# Designing a minibinder for a Streptomyces DUF6461 protein

The target is a DUF6461 domain-containing protein from an unclassified Streptomyces.

Target sequence, possibly one domain of the protein: MDVQFIYREFGMAAFTLAPTTPEDLLHHLGVAQAAAVSNILSDLHDEEAGFLAARAVSPDWSIAIETNGETGWIGCTSHLMQALSERCGTVYSTCFTDEDARLLIARDGGILFGLDIHTGNRWGHSDDEAIDEQLAQVGFHLGSLRAMDPRLKDMRTIDRTDVAFAAVSGHTLNSCLGVTGWIGGVAQR

Starting binder sequence: MKIKVTVKNKGRYYDDDGEKKTVDLEVELEIEEDEWKEIEDEEIINFRAEVGGKERNVSAKVKKV

Co-folded model of the target and the binder:
Amino acid sequence: MDVQFIYREFGMAAFTLAPTTPEDLLHHLGVAQAAAVSNILSDLHDEEAGFLAARAVSPDWSIAIETNGETGWIGCTSHLMQALSERCGTVYSTCFTDEDARLLIARDGGILFGLDIHTGNRWGHSDDEAIDEQLAQVGFHLGSLRAMDPRLKDMRTIDRTDVAFAAVSGHTLNSCLGVTGWIGGVAQR
Amino acid sequence: MKIKVTVKNKGRYYDDDGEKKTVDLEVELEIEEDEWKEIEDEEIINFRAEVGGKERNVSAKVKKV
Repeated sequence: MDVQFIYREFGMAAFTLAPTTPEDLLHHLGVAQAAAVSNILSDLHDEEAGFLAARAVSPDWSIAIETNGETGWIGCTSHLMQALSERCGTVYSTCFTDEDARLLIARDGGILFGLDIHTGNRWGHSDDEAIDEQLAQVGFHLGSLRAMDPRLKDMRTIDRTDVAFAAVSGHTLNSCLGVTGWIGGVAQR
Repeated sequence: MKIKVTVKNKGRYYDDDGEKKTVDLEVELEIEEDEWKEIEDEEIINFRAEVGGKERNVSAKVKKV
């Protein structure tokens, strides 16, 4: 399973990368009881809004995925990211639809950085020039009138999203995605 | 050489909660002439502008006249 397959099959997705366990990640995103997922693609095709799945990426990091954003992206919700970042450290999230593509970073209970992948517009309370420098190395010039190199502007939204995500998090979306090790459930509201 | 360009269009920005907002803009920007020549009609540009008493990062579509 890779991000290109997710885009072709669902046309939309959201991802949340956090320095905690898959169980803790899902719990703080509102999944009261997560269960083992034997076939991740089958469960992602479940049309129930609010289903999330998560897996360990490394000993210290886990990723959560959503493919039904009909009621919004739980893992890209500012107050949930803020709360999660207060517990475990720096949290990265990204989402895309036909109309929207964003990257968010939360740390210490605040939204450190936000980026509109379509426009290069940014927000957040970061005074940390390291994020701007990481993004500049891959072609985002967030202090400039033209925020993206032509190469980035010519990319498909999903490819540009993965470039930005990898630049700030150190993980490509594809490196986080696999077929095994998923747990999942429906978030409680 | 810098020139002055007036942007009069709908701008978009994100508020402190990360919510996308729209604002009617009329702002004057100082831009290098060579940079302005490379910007195409209908291109989205990014700049800082005051919205509701606070300076924000705004994106807007250019209409060249």

Every structure and every effect of a sequence change described here is a computational prediction, not a measurement.

## The target's W123 region and L145 loop

The first mutant carries Y14->V in the binder's first strand, and its predicted binding is reduced relative to the starting design, our initial reference. The tyrosine hydrogen-bonds to the target's D116 and rests against both D116 and W123. Valine, short and without a hydroxyl, keeps only the W123 contact. Binder K20 picks up a salt bridge to D116, but this apparently cannot replace a side chain that supplies a broad ring and a polar tip together.

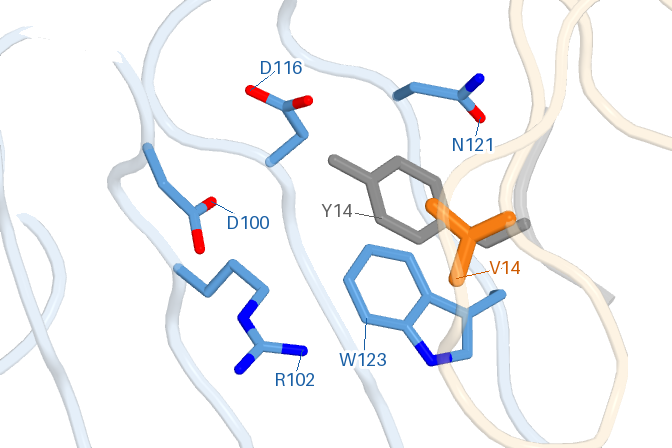
Y14->V near target D100, R102, D116, N121 and W123, with the old side chain in gray, the new one in orange and target residues in blue. Dashes in these pictures mark polar contacts in a single prediction; the text follows the consensus of the predictions, so the two can differ.

With I45->F, in the third strand, the modelled interaction gets much weaker. Isoleucine lies against the target's L145, and phenylalanine reaches both L145 and R146. Around it, however, binder I31 and E35 lose touch with L145, L29 and F47 meet it instead, and the salt bridge from binder E38 to R146 breaks. The larger ring probably forces this patch to repack, so a residue can gain a contact while the interface as a whole suffers.

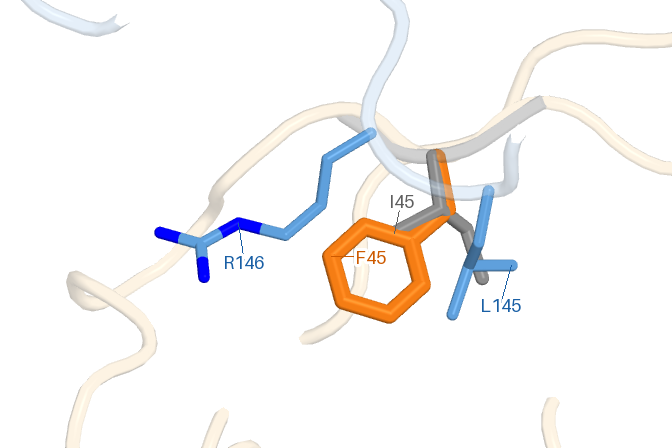
I45->F beside target L145 and R146.

The double mutant I31->V/I44->V leaves predicted binding essentially unchanged. Position 31, in the second strand, still touches target L145, and position 44, in the third, still touches T119. Valine is one carbon smaller than isoleucine but equally branched, which seems sufficient at both sites. Binder K20, E38 and N46 add polar contacts with no net benefit, and the starting design remains the reference.

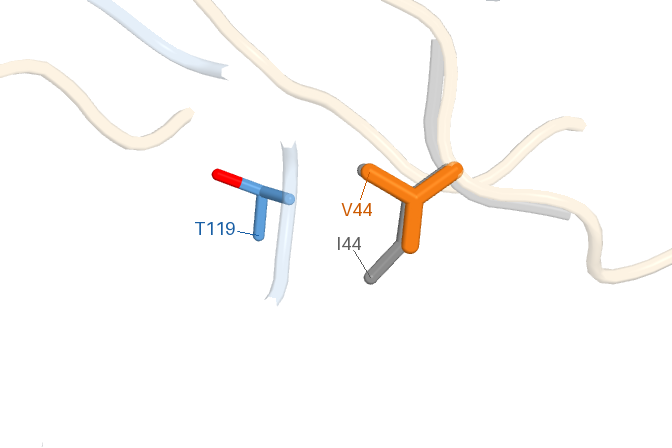
I44->V, one of the two substitutions, beside target T119.

G18->S, in the second strand, improves predicted binding. Glycine only grazes the target's R102 and W123. Serine sits against W123 and hydrogen-bonds to it, while its backbone forms a hydrogen bond to R102. A small polar side chain appears to suit this spot, where it can reach the tryptophan without needing much room. This mutant becomes the reference.

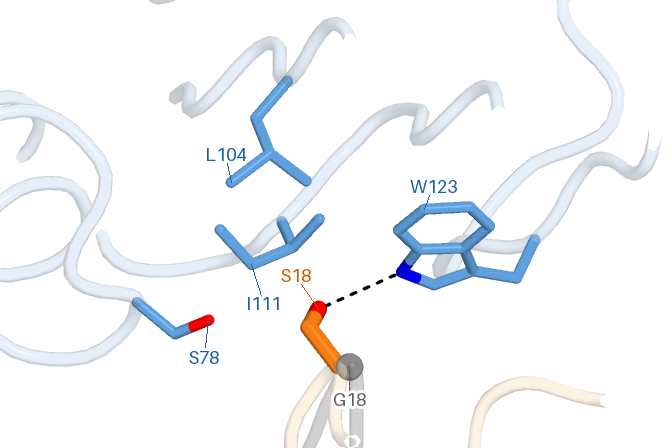
G18->S with target S78, L104, I111 and W123.

## The binder's first strand and the loop after its helix

Predicted binding holds steady with Y13->F/D15->N. These first-strand residues flank Y14, yet position 13 only brushes target N121 and position 15 only brushes W123, both before and after. Removing a hydroxyl and a charge there plausibly costs little because neither has a firm partner on the target. Elsewhere, binder S18 gains a hydrogen bond to S78, K20 loses a salt bridge to D100, and S59 lets go of T119 and N121. The pair is not kept.

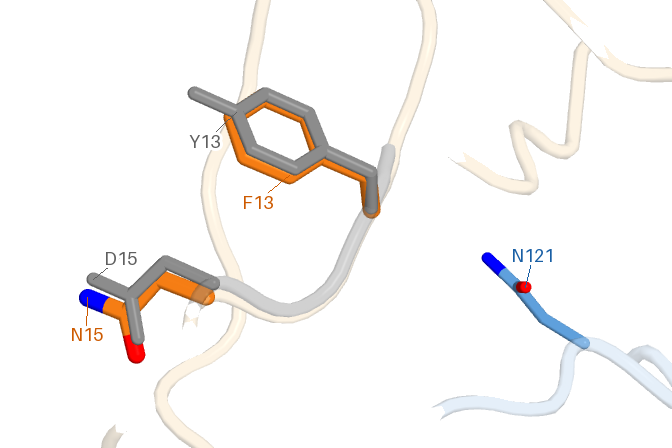
Y13->F/D15->N with target N121.

K10->P, also in the first strand, greatly weakens the modelled interaction. Neither lysine nor proline makes a lasting contact with the target, and the losses appear further along the strand: binder R12 gives up its backbone hydrogen bond to N121, and Y14 no longer bonds to or rests on D116. Proline lacks a backbone NH and restricts the chain's angles, so it likely distorts the strand that presents those residues.

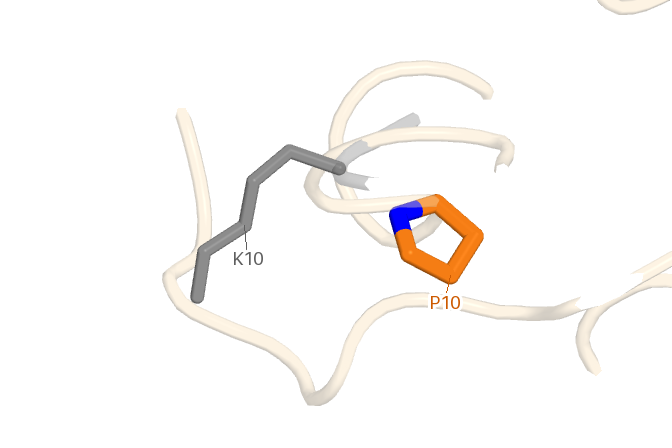
K10->P, with the old binder laid onto the new pose and no target residue close enough to draw.

For I39->E, in the loop after the binder's helix, predicted binding is reduced. Isoleucine lies against target L145 and R146, whereas glutamate leaves L145 and hardly reaches R146. Two salt bridges also disappear, from binder E38 to R146 and from E43 to K153. An acid might look like a natural partner for arginine, but this position seems to serve as a nonpolar support that helps place the neighboring acids.

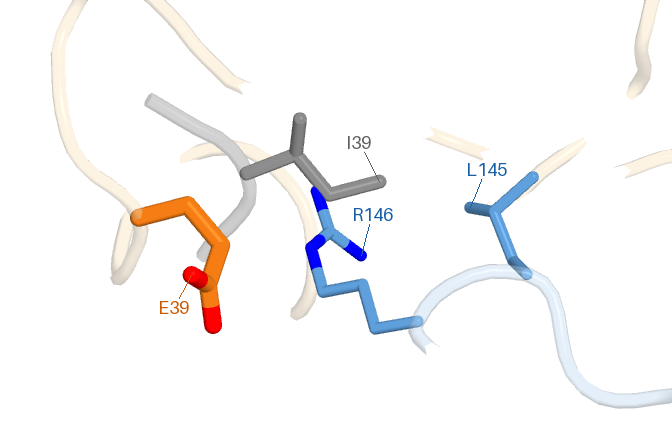
I39->E near target L145 and R146.

## Target T119 and N121, and the nearby basic patch

S59->A, in the fourth strand, makes no appreciable difference to predicted binding. Serine hydrogen-bonds to target T119 and N121 and touches T119, while alanine simply rests on N121. Binder N46 gains hydrogen bonds to the backbone and side chain of N121, and R12 loses its backbone bond to that residue. The polar contacts seem to be redistributed at little cost, and the reference keeps its serine.

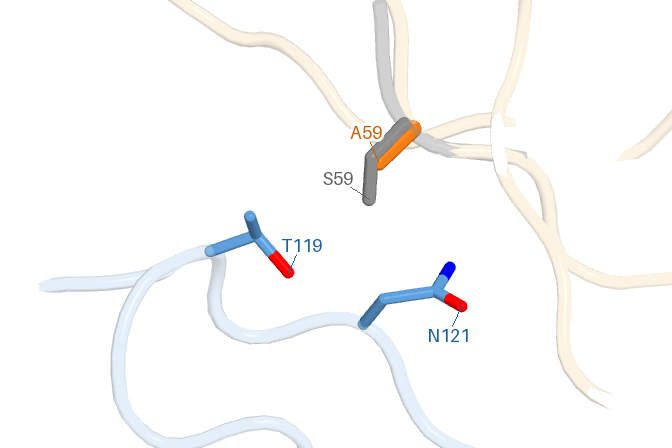
S59->A beside target T119 and N121.

The mutant N46->M/N57->T has sharply reduced predicted binding. In the reference, third-strand N46 hydrogen-bonds to the backbone of target T119 and pairs backbone to backbone with L145, linking two target loops. Fourth-strand N57 bonds through its backbone to N121, and also touches R122 and bonds to its backbone. The mutant cannot be placed reliably on the target, so its contacts cannot be interpreted. Losing two amides suited to bonding with exposed backbone is a plausible cause, although either substitution could be responsible.

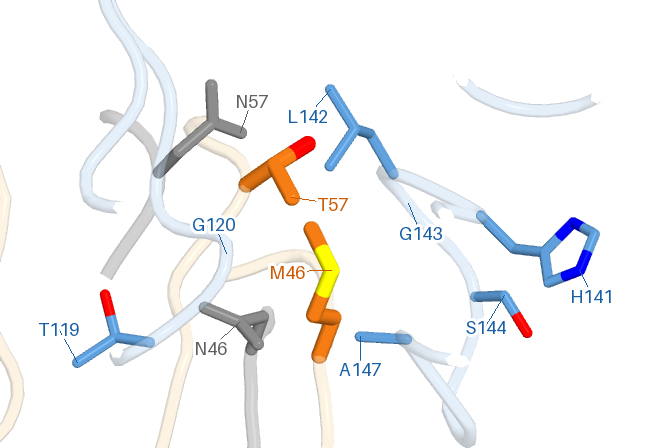
N46->M/N57->T with target T119, G120, H141, L142, G143, S144 and A147.

The modelled interaction gets weaker with E38->D/E43->R. Binder E38, in the helix, forms a salt bridge with target R146, and third-strand E43 bridges to both R146 and K153. The shorter aspartate holds no contact, and the new arginine brings a positive charge close to K153. Lost reach and charge repulsion are both reasonable explanations, and this mutant cannot separate them.

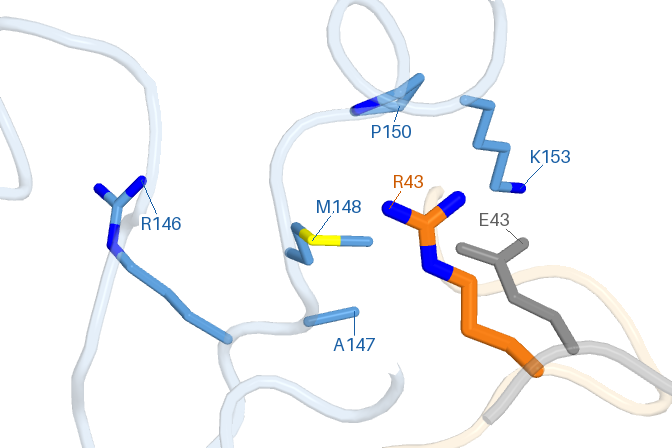
E43->R, one of the two substitutions, near target R146, A147, M148, P150 and K153.

When R12->T/S59->A is introduced, predicted binding is improved. First-strand R12 has a backbone hydrogen bond to target N121, which threonine only skims. Alanine at 59 gives up the serine's hydrogen bonds but nestles against both T119 and N121. Binder N46 adds bonds to the backbone and side chain of N121, E38 adds a backbone bond to R146, and K20 loses its salt bridge to D100.

Since S59->A alone is neutral on the same reference, R12->T appears to matter, either by itself or together with the alanine. The contacts do not clearly show why, as the new N46 bonds also form with S59->A alone. Both substitutions are carried into the new reference.

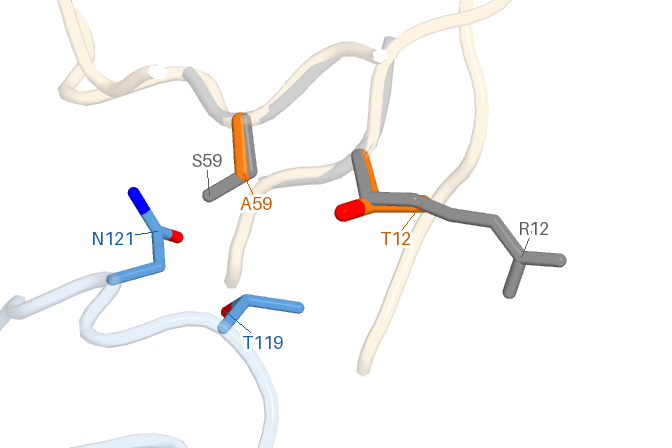
R12->T/S59->A with target T119 and N121.

## The rim and center of the interface

With R48->K, predicted binding is unchanged. This third-strand position has no persistent target contact with either side chain, and the exchange preserves the positive charge, so there is little for the interface to register. The reference retains arginine.

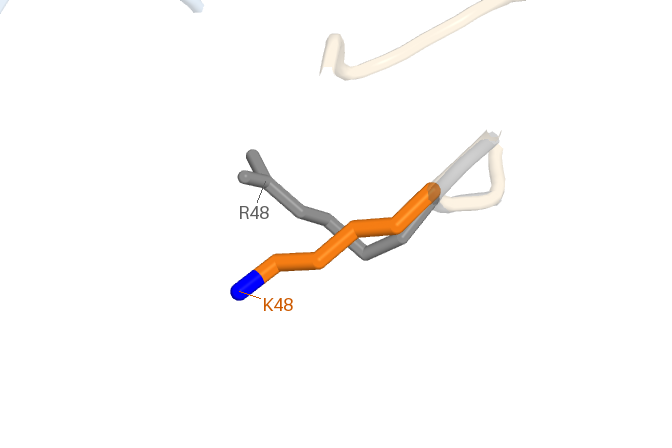
R48->K, with no target residue near enough to draw.

L29->T/E38->Q weakens the modelled interaction. Second-strand L29 makes only glancing contact with target L145, and threonine makes none. Glutamine at 38 is about as long as glutamate but neutral, and it loses both the salt bridge and the backbone hydrogen bond to R146. Together with the earlier aspartate mutant, this suggests that position 38 needs both length and charge. Neither mutant changes it alone, however, and here a polar threonine could also disturb the binder's own packing.

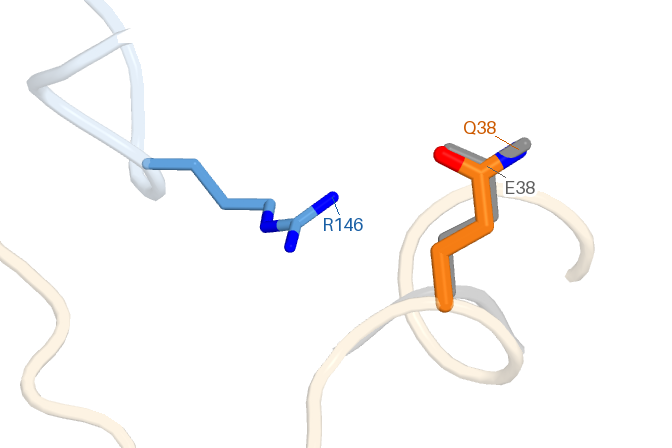
E38->Q, one of the two substitutions, beside target R146.

Predicted binding falls with D17->V/S18->G. Loop position 17 keeps its hydrogen bond to target S78, as it can when the bond comes from the binder's backbone. Glycine at 18 loses the bonds to R102 and W123 and is left just grazing the tryptophan, while binder N46 stops resting on N121. Because G18->S is favorable on its own, reversing it is the likelier cause, though valine may contribute.

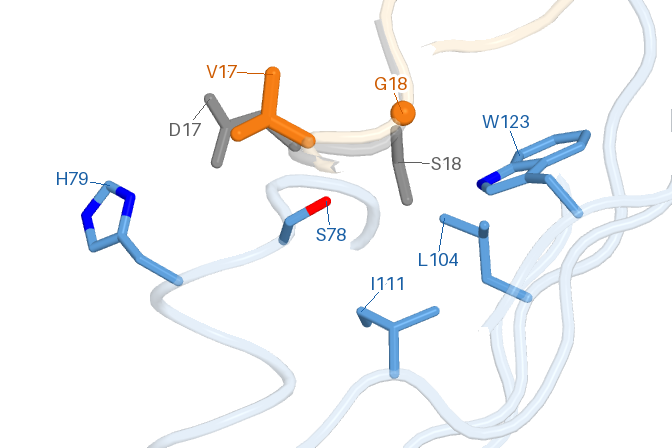
D17->V/S18->G with target S78, H79, L104, I111 and W123.

After G52->D/R56->Q, the modelled interaction is about as strong as before. Position 52 lies in a loop and position 56 in the fourth strand, and neither engages the target in the reference or the mutant. The binder becomes more negative with no apparent effect, suggesting that charge counts mainly where it has a partner. These substitutions are left behind.

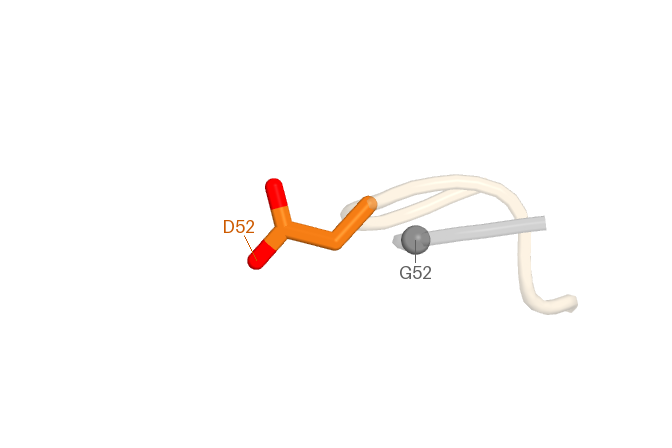
G52->D, one of the two substitutions, with no target residue near enough to draw.

N46->H causes a large drop in predicted binding. Histidine preserves the hydrogen bond to the backbone of target T119, the backbone pairing with L145 and the packing on N121. It even touches A147 and adds a bond to the L145 backbone, while binder T12 and S18 gain bonds to N121 and S78. What it loses are the asparagine's hydrogen bonds to the backbone and side chain of N121. A bulkier ring may fit poorly where a compact amide serves several partners, but the contacts alone do not account for the size of the drop.

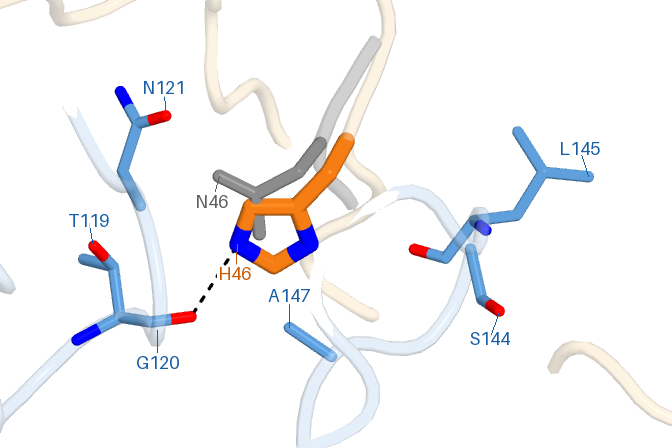
N46->H among target T119, G120, N121, S144, L145 and A147.

## The interface as a whole

The best design carries R12->T/G18->S/S59->A. Its predicted binding is greatly improved over the starting design, and its interface is modelled with confidence.

Final binder sequence: MKIKVTVKNKGTYYDDDSEKKTVDLEVELEIEEDEWKEIEDEEIINFRAEVGGKERNVAAKVKKV

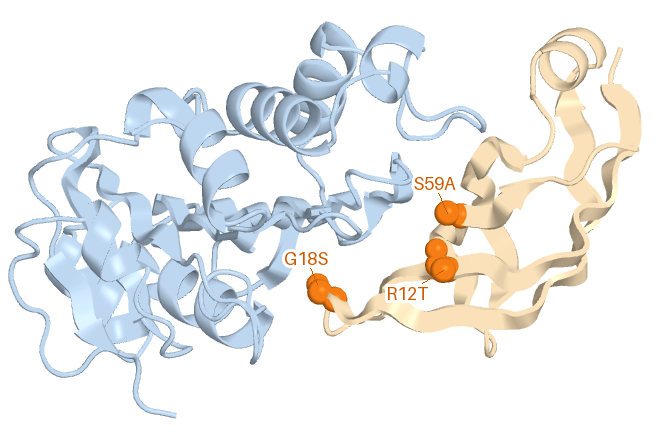
The final complex, with the target in pale blue, the binder in pale orange and the side chains that differ from the start as orange spheres.

The predictions favor a binder that engages three parts of this target. Around the target's R102, D116 and W123, they favor tyrosine at binder position 14, for its ring and hydroxyl, and a small polar serine at 18, with K20 pairing with D116. Along target T119 to R122, they favor a compact asparagine at binder position 46, linking this stretch to the L145 backbone. N57 adds hydrogen bonds beside it, and threonine at 12 does well in combination with alanine at 59.

At the target's L145, R146 and K153, the predictions favor branched nonpolar side chains at binder positions 31, 39 and 45, alongside glutamates at 38 and 43. Valine is tolerated at 31, and at 44 against target T119. The binder changes to avoid are proline at 10, valine in place of Y14, an acid at 39, and bulkier rings at 45 or 46. Less certainly, because the evidence comes from double mutants, the predictions also argue against shortening or neutralizing E38 and against placing a positive charge at 43, next to the target's K153.